The target is a SAM-dependent chlorinase/fluorinase from Saprospirales, possibly a single domain of it.

Target sequence: MNFSDVCNCLVKAVRHLVQELPLTDLGAPVEDMVQRITFQPVISPSQIRGAVIYIDHFDNVTVNITRELFERVGRGRQFQLYFRRHDPITKLSTHYNDVPIGETLCLFNSDYLELSINMGKAAEMLGLKIEDTVQIDFMD

Starting minibinder sequence: SNYDSLSPAEQDRLARQYLRALERAVERYIRELGAPDREKRRKAFRREALDILDHIIELVVNPSDQREIAENASLI

Predicted complex (target, then binder):
Amino acid sequence: MNFSDVCNCLVKAVRHLVQELPLTDLGAPVEDMVQRITFQPVISPSQIRGAVIYIDHFDNVTVNITRELFERVGRGRQFQLYFRRHDPITKLSTHYNDVPIGETLCLFNSDYLELSINMGKAAEMLGLKIEDTVQIDFMD
Amino acid sequence: SNYDSLSPAEQDRLARQYLRALERAVERYIRELGAPDREKRRKAFRREALDILDHIIELVVNPSDQREIAENASLI
């Protein structure tokens, strides 16, 4: 994006923040920029509570939990990742094919945690929306 | 806020510095959304953002871009 495009996207974000309007009402370029300005997850010694911050065109779900944060809080412990009323995810994948077709997985895409379904539309099939809670519990 | 003595290249460089400052102000406000005194912080954020945007608008060389940015900022 050029300077003018970035500037106008930030202006729209400022307007919505000042007027307390939903950021999800903005267009995709502005949504993408604001999602880089992440909400802070809530952290405790054995838990990270984050939220859905982005859903891409392939329906993959991005969570505001970074690899650095996951590794720092987790310290190599086993984990259970909870969202909605689904069974928890207990293993970190490196590729979408690490699970059977139609199965839910989590992996780090770039720096952020992603929830996906192998060959599927994760947000639609799992009922995930922006601001939905995603929690990771680390096992002692 | 008068930048008449700057070259177009210097104006562009400075405008980009203010744009980064605006981005940081937005990030800071989002990080603090759950903190107390929300109304006070919102008003302070608005003032800071508008001050930065006034600088950007004066520095933008292209008149069409300047007008568009100013129009969008007027809605804040």
């Amino acid at each position: 994006m050029n300077f003018s495009d970035v500037c106008n996207c930030l202006v729209k974000a400022v307007r919505h923040l000042v007027q307390e309007l939903p950021l999800t009402d903005l267009g995709a370029p502005v949504e993408d920029m604001v999602q880089r300005i992440t909400f802070q997850p809530v952290i405790s010694p054995s838990q990270i509570r984050g939220a859905v911050i982005y859903i891409d065109h392939f329906d993959n779900v991005t969570v505001n939990i970074t690899r650095e944060l996951f590794e720092r809080v987790g310290r190599g412990r086993q984990f259970q990742l909870y969202f909605r009323r689904h069974d928890p995810i207990t293993k970190l994948s490196t590729h979408y094919n690490d699970v059977p077709i139609g199965e839910t997985l989590c992996l780090f895409n770039s720096d952020y945690l992603e929830l996906s379904i192998n060959m599927g539309k994760a947000a639609e099939m799992l009922g995930l929306k922006i601001e939905d809670t995603v929690q990771i519990d680390f096992m002692d | 806020s008068n930048y008449d003595s700057l070259s177009p290249a210097e104006q562009d460089r400075l405008a980009r510095q203010y744009l980064r400052a605006l981005e940081r102000a937005v990030e800071r406000y989002i990080r603090e959304l759950g903190a107390p005194d929300r109304e006070k912080r919102r008003k302070a954020f608005r003032r800071e953002a508008l001050d930065i945007l006034d600088h950007i608008i004066e520095l933008v060389v292209n008149p069409s871009d300047q007008r568009e940015i100013a129009e969008n900022a007027s809605l804040i």

All structures and effects on binding described here come from computation, not from experiment.

## Trial 1: S64E

Ser64, in the binder's third helix, makes no steady contact with the target. Replacing it with glutamate is predicted to be harmless. Glu64 finds no lasting partner either, which probably explains why the added charge matters so little. The starting design remains the baseline.

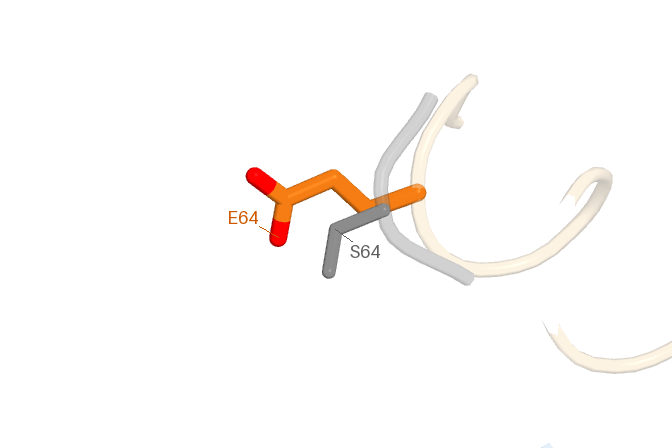
S64E, with no target residue near enough to draw; close-ups show the old side chain in gray, the new one in orange and target residues in blue. Each close-up shows one of several predicted models, with close polar atoms joined by dashes; a bond that most other predictions lack is treated as absent in the text.

## Trial 2: R38H

Arg38, in the binder's second helix, forms a salt bridge with Glu20 in a target loop. With histidine here, predicted affinity is essentially unchanged, and the baseline stays. His38 hydrogen-bonds to Glu20 while the binder's Arg42 takes up a salt bridge to it, plausibly making up for the lost one.

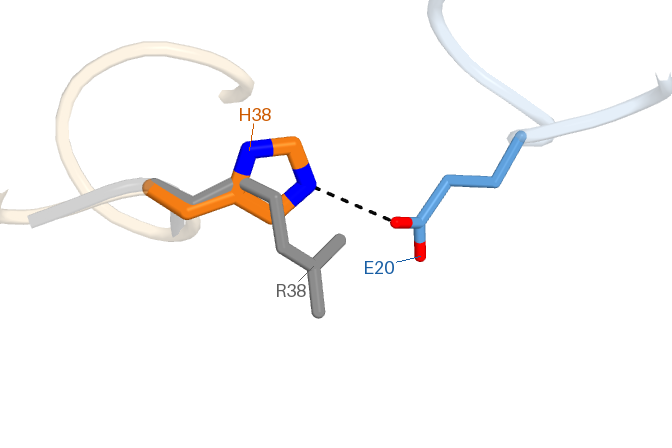
R38H beside target Glu20.

## Trial 3: L19A

In the binder's first helix, Leu19 lies against target Phe3, Val6, Cys7 and Leu10. Trimming it to alanine has a neutral predicted effect and is not adopted. Ala19 reaches only Phe3, but the binder shifts, bringing its Glu23, Val26 and Glu27 against target Met33. These contacts may offset the lost hydrophobic packing.

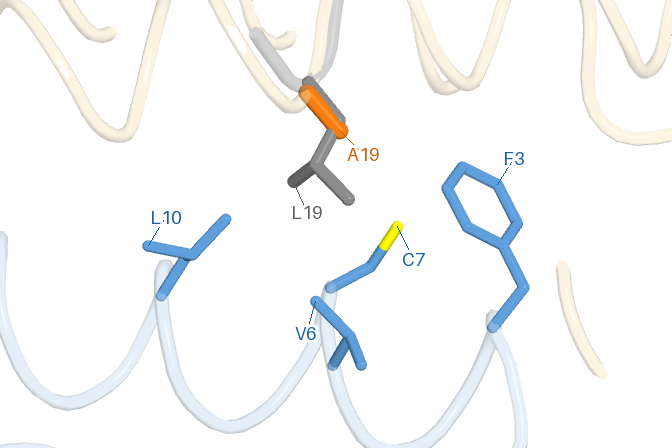
L19A with target Phe3, Val6, Cys7 and Leu10.

## Trial 4: E27W

Glu27, in the binder's first helix, only grazes target Ile37. The tryptophan variant is predicted to bind about as well as the baseline, which stands. Trp27 meets target Met33, Ile53, Tyr54 and Tyr112, but the binder repositions and its Leu75 loses a backbone hydrogen bond to target Gln19. Gains and losses apparently cancel.

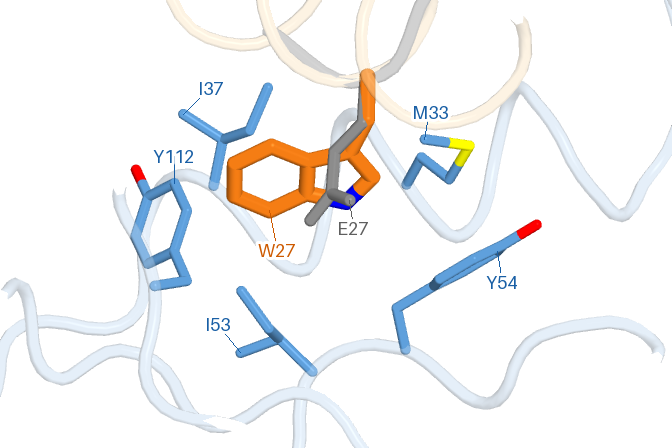
E27W with target Met33, Ile37, Ile53, Tyr54 and Tyr112.

## Trial 5: E23P and A73S

The binder's Glu23, in the first helix, rests on target Leu10, and its Ala73, in the third, brushes target Val11. Together the substitutions are predicted to be harmful and are dropped. Pro23 contacts target Leu10, Val34 and Ile37, while Ser73 remains marginal. The binder moves, losing the Asn72 contact with target Val11 and the Leu75 hydrogen bond. Proline lacks the backbone NH that a helix needs and may distort it, though neither substitution is tested alone.

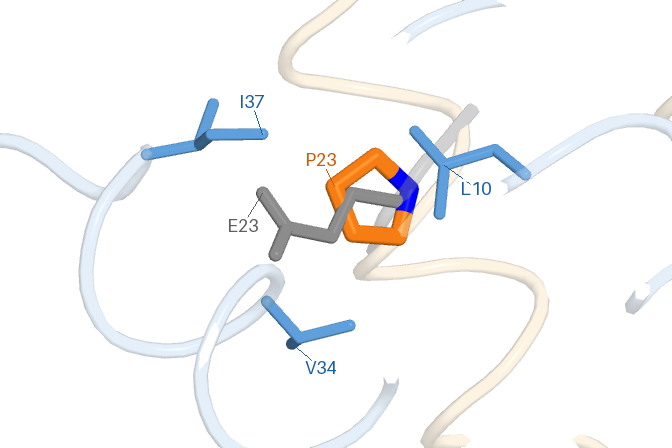
E23P with target Leu10, Val34 and Ile37.

## Trial 6: Y29F

Tyr29, in the binder's first helix, sits against target Leu17. Removing its hydroxyl is computed to make no real difference, so the baseline is retained. Phe29 keeps the same contact, suggesting that the ring is what suits this nonpolar spot.

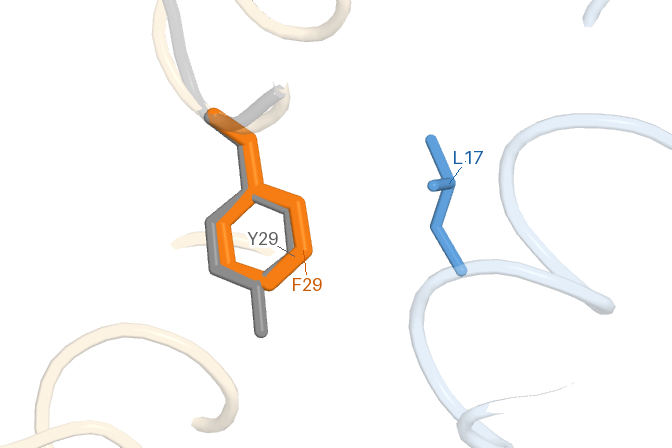
Y29F beside target Leu17.

## Trial 7: A15E and R31K

Both positions lie in the binder's first helix, where Ala15 touches target Phe3 and Arg31 touches target Gln40. Predicted affinity decreases, and the pair is set aside. Glu15 still meets Phe3, but Lys31 has no steady partner. In the altered pose, the binder's Arg16 leaves Phe3 and its Glu39 approaches target Glu20. A carboxylate against a nonpolar ring, the lost contacts and the like-charge repulsion could all contribute, and the blame cannot be divided.

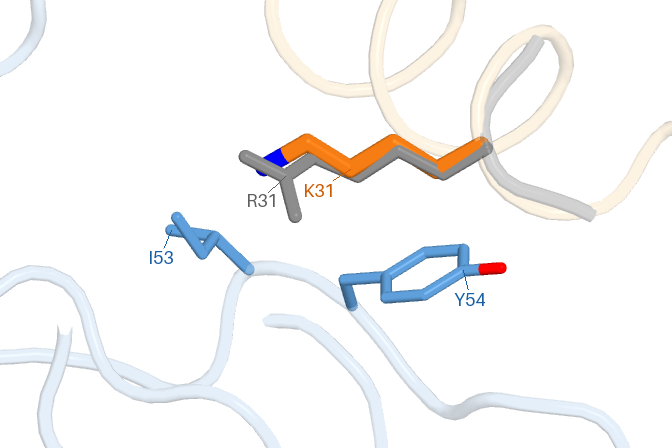
R31K with target Ile53 and Tyr54.

## Trial 8: R16M and L75N

The binder's Arg16, in the first helix, leans on target Phe3, while Leu75, in the third, hydrogen-bonds through its backbone to target Gln19. The predicted effect is negligible, leaving the baseline in place. Asn75 preserves the bond, which needs no particular side chain. As the binder shifts, Met16 contacts target Phe3, Val42, Gln47 and Arg49, and the binder's Arg13 forms a salt bridge with target Asp137. Why these additions bring no benefit is unclear.

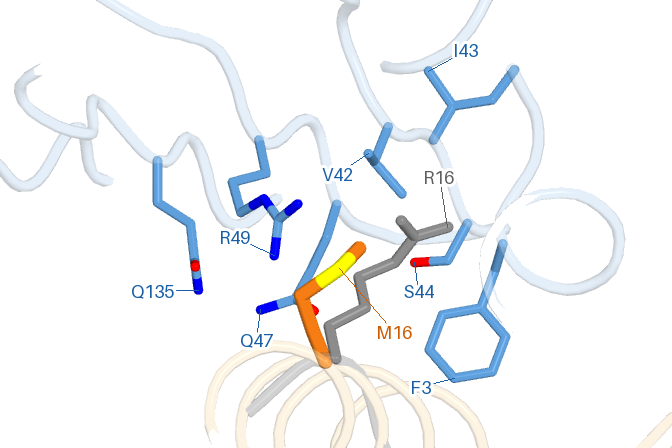
R16M among target residues including Phe3, Val42, Gln47 and Arg49.

## Trial 9: E23F and F45V

The binder's Glu23 contacts target Leu10, and Phe45, in its second helix, covers target Val14, Leu17 and Val18. This variant is predicted to bind far worse and is discarded. It cannot be placed reliably on the target, so its contacts are unknown. Valine may leave the hydrophobic patch underfilled, or phenylalanine may crowd position 23, or both.

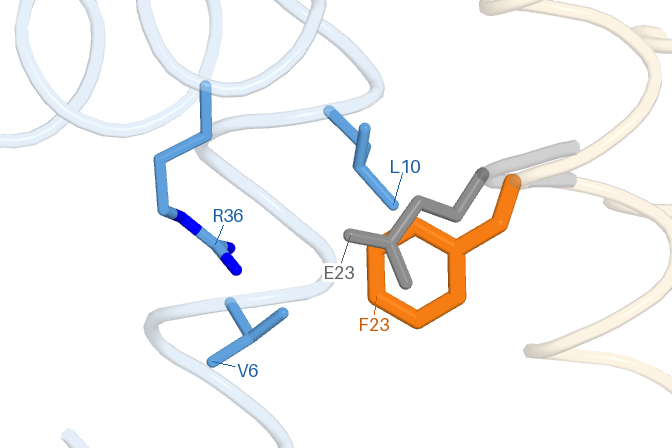
E23F overlaid on the baseline pose, with target Val6, Leu10 and Arg36.

## Trial 10: R42D and L53H

In the binder's second helix, Arg42 hydrogen-bonds to the backbone of target Val18 and lies against Val18 and Glu20, while Leu53 touches target Val11. The combination is computed to be strongly unfavorable and is not kept. No trustworthy complex emerges. Aspartate cannot donate arginine's hydrogen bond and could repel Glu20, and histidine brings polarity to a nonpolar contact, so either could be responsible.

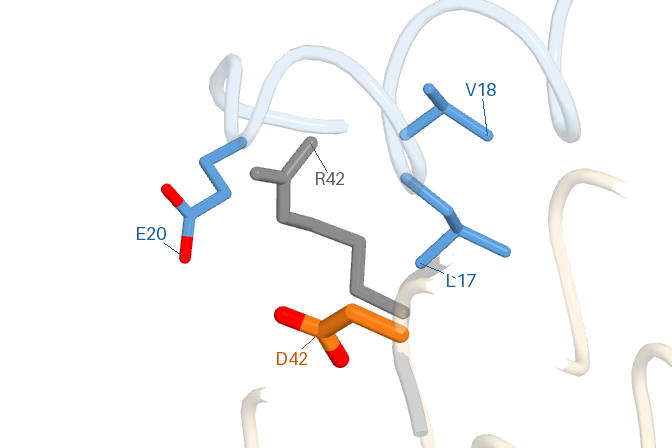
R42D overlaid on the baseline pose, with target Leu17, Val18 and Glu20.

## Trial 11: E27Q

The binder's Glu27, in marginal contact with target Ile37, becomes glutamine. Predicted affinity increases, and this variant becomes the baseline. Gln27 packs against Ile37 and hydrogen-bonds to its backbone, while the binder's Arg31 gains a hydrogen bond to the backbone of target Thr38. The likely reason is that an amide can donate to a backbone carbonyl, which a charged carboxylate cannot do.

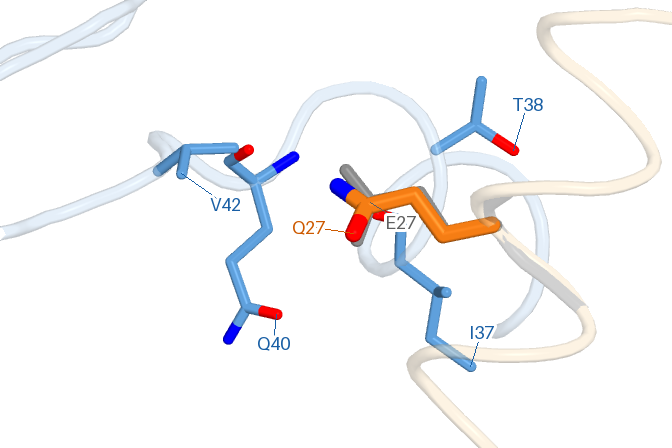
E27Q with target Ile37, Thr38, Gln40 and Val42.

## Trial 12: R46K and L53I

In the binder's second helix, Arg46 rests on target Val18 and Leu53 on target Val11. The pair is predicted to be harmless but is not carried forward. Lys46 and Ile53 keep those contacts, although the binder's Ile76 loses touch with Val11. Similar side chains appear to do similar jobs here.

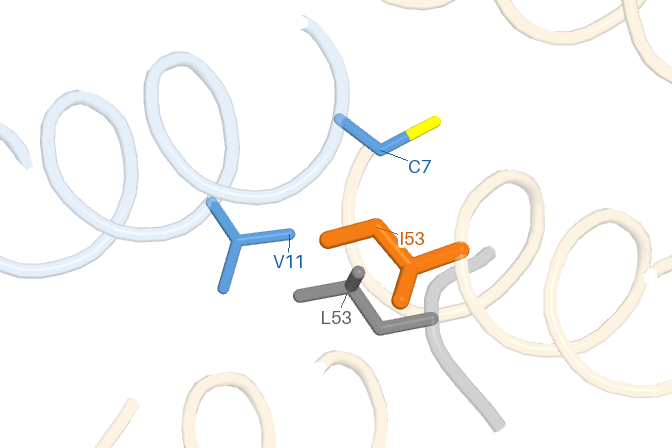
L53I with target Cys7 and Val11.

## Trial 13: R42F

Phenylalanine replaces the binder's Arg42, which hydrogen-bonds to the target's Val18 backbone and lies beside Glu20. The predicted effect is strongly negative, so the baseline holds. The binder's placement becomes too uncertain to read contacts from. This lone substitution shows that the position is sensitive. Like aspartate in trial 10, phenylalanine offers neither a side-chain hydrogen-bond donor nor a positive charge, which may account for both results.

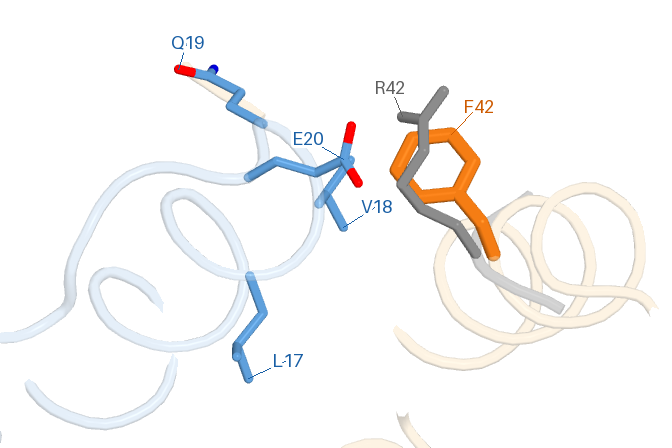
R42F overlaid on the baseline pose, with target Leu17, Val18, Gln19 and Glu20.

## Trial 14: V26I and L53I

In the baseline, Val26 of the binder's first helix only skims target Leu10, Val14 and Leu17, and the binder's Leu53 contacts target Val11. The double variant is predicted to bind better and becomes the baseline. Ile26 settles against Leu10 and Val14, and Ile53 stays on Val11. The binder's Leu75 gains contact with target Arg15, while its Ile76 leaves Val11. The extra carbon at position 26 may fill a hydrophobic gap, consistent with L53I bringing no gain in trial 12, but V26I is never tested alone.

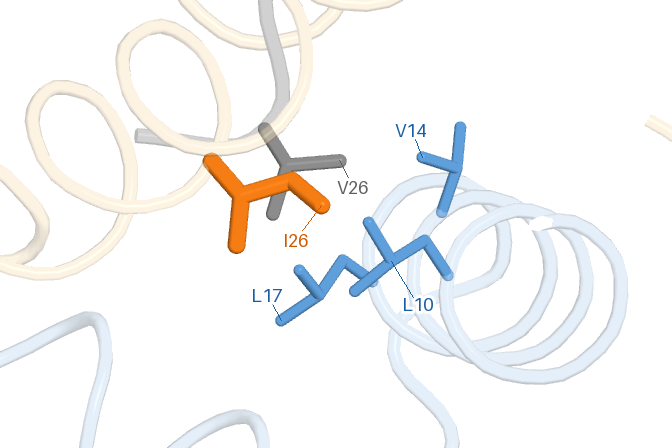
V26I with target Leu10, Val14 and Leu17.

## Trial 15: D37G

Asp37, in the loop before the binder's second helix, has no lasting target contact. Glycine here is computed to be unfavorable and is not adopted. Gly37 also lacks a partner, yet the binder shifts: its Glu23 leaves target Leu10, and its Gln27 loses contact with target Thr38 and a hydrogen bond to the Gln40 backbone. A more flexible loop may hold the helices less precisely.

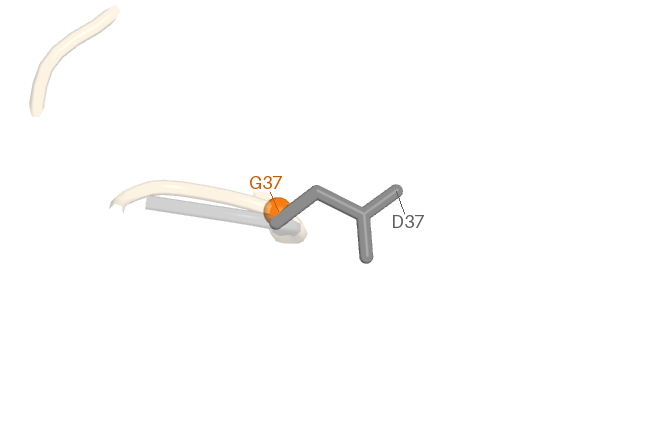
D37G, with no target residue near enough to draw.

## Trial 16: R46K

The binder's Arg46, lying against target Val18, is changed to lysine on its own. Predicted affinity stays about level, and the baseline is unchanged. Lys46 keeps the contact, probably through the hydrocarbon stem common to both side chains.

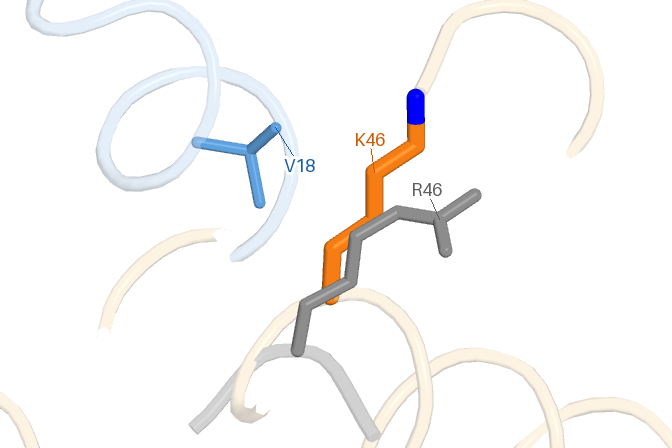
R46K beside target Val18.

## What the predictions favor

The best design, from trial 14, carries V26I, E27Q and L53I. It is predicted to bind far better than the starting design, with a confidently modelled interface.

Final sequence: SNYDSLSPAEQDRLARQYLRALERAIQRYIRELGAPDREKRRKAFRREALDIIDHIIELVVNPSDQREIAENASLI

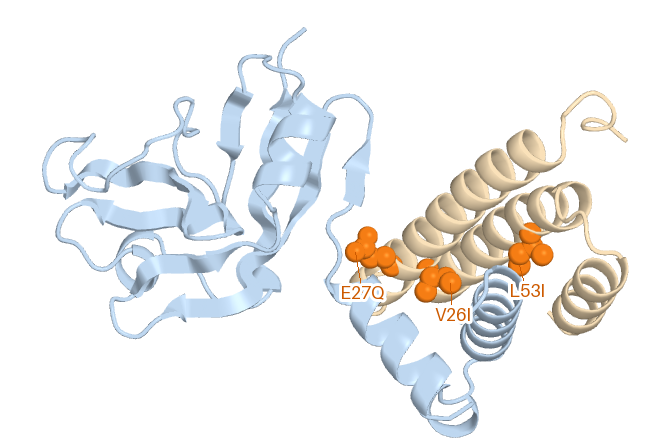
The final complex, with the target in pale blue, the binder in pale orange and the side chains changed from the start as orange spheres.

The predictions favor nonpolar coverage of the target's helical face from Phe3 to Val18. The binder supplies Leu19, Leu22 and Ile26 around target Leu10, Phe45 over Val14, Leu17 and Val18, and Ile53 on Val11. There is some latitude: binder position 29 accepts tyrosine or phenylalanine, 53 leucine or isoleucine, and 46 arginine or lysine. Even alanine at 19 is tolerated, with a shift in pose.

At the edges of this face, the predictions favor hydrogen-bond donors aimed at the target's backbone. Binder Gln27 engages target Ile37 and Gln40, Arg31 engages Thr38, and Arg42 engages Val18 beside Glu20. Binder position 38 can pair with Glu20 as either arginine or histidine.

The predictions argue against replacing the binder's Arg42 or putting glycine at its loop position 37. Proline or phenylalanine at 23, valine at 45, histidine at 53, glutamate at 15 and lysine at 31 also warrant caution, though each is seen only alongside another substitution. Reaching more of the target, as binder Trp27 and Met16 do, brings no predicted gain in these trials, whereas small changes that refine the existing fit do.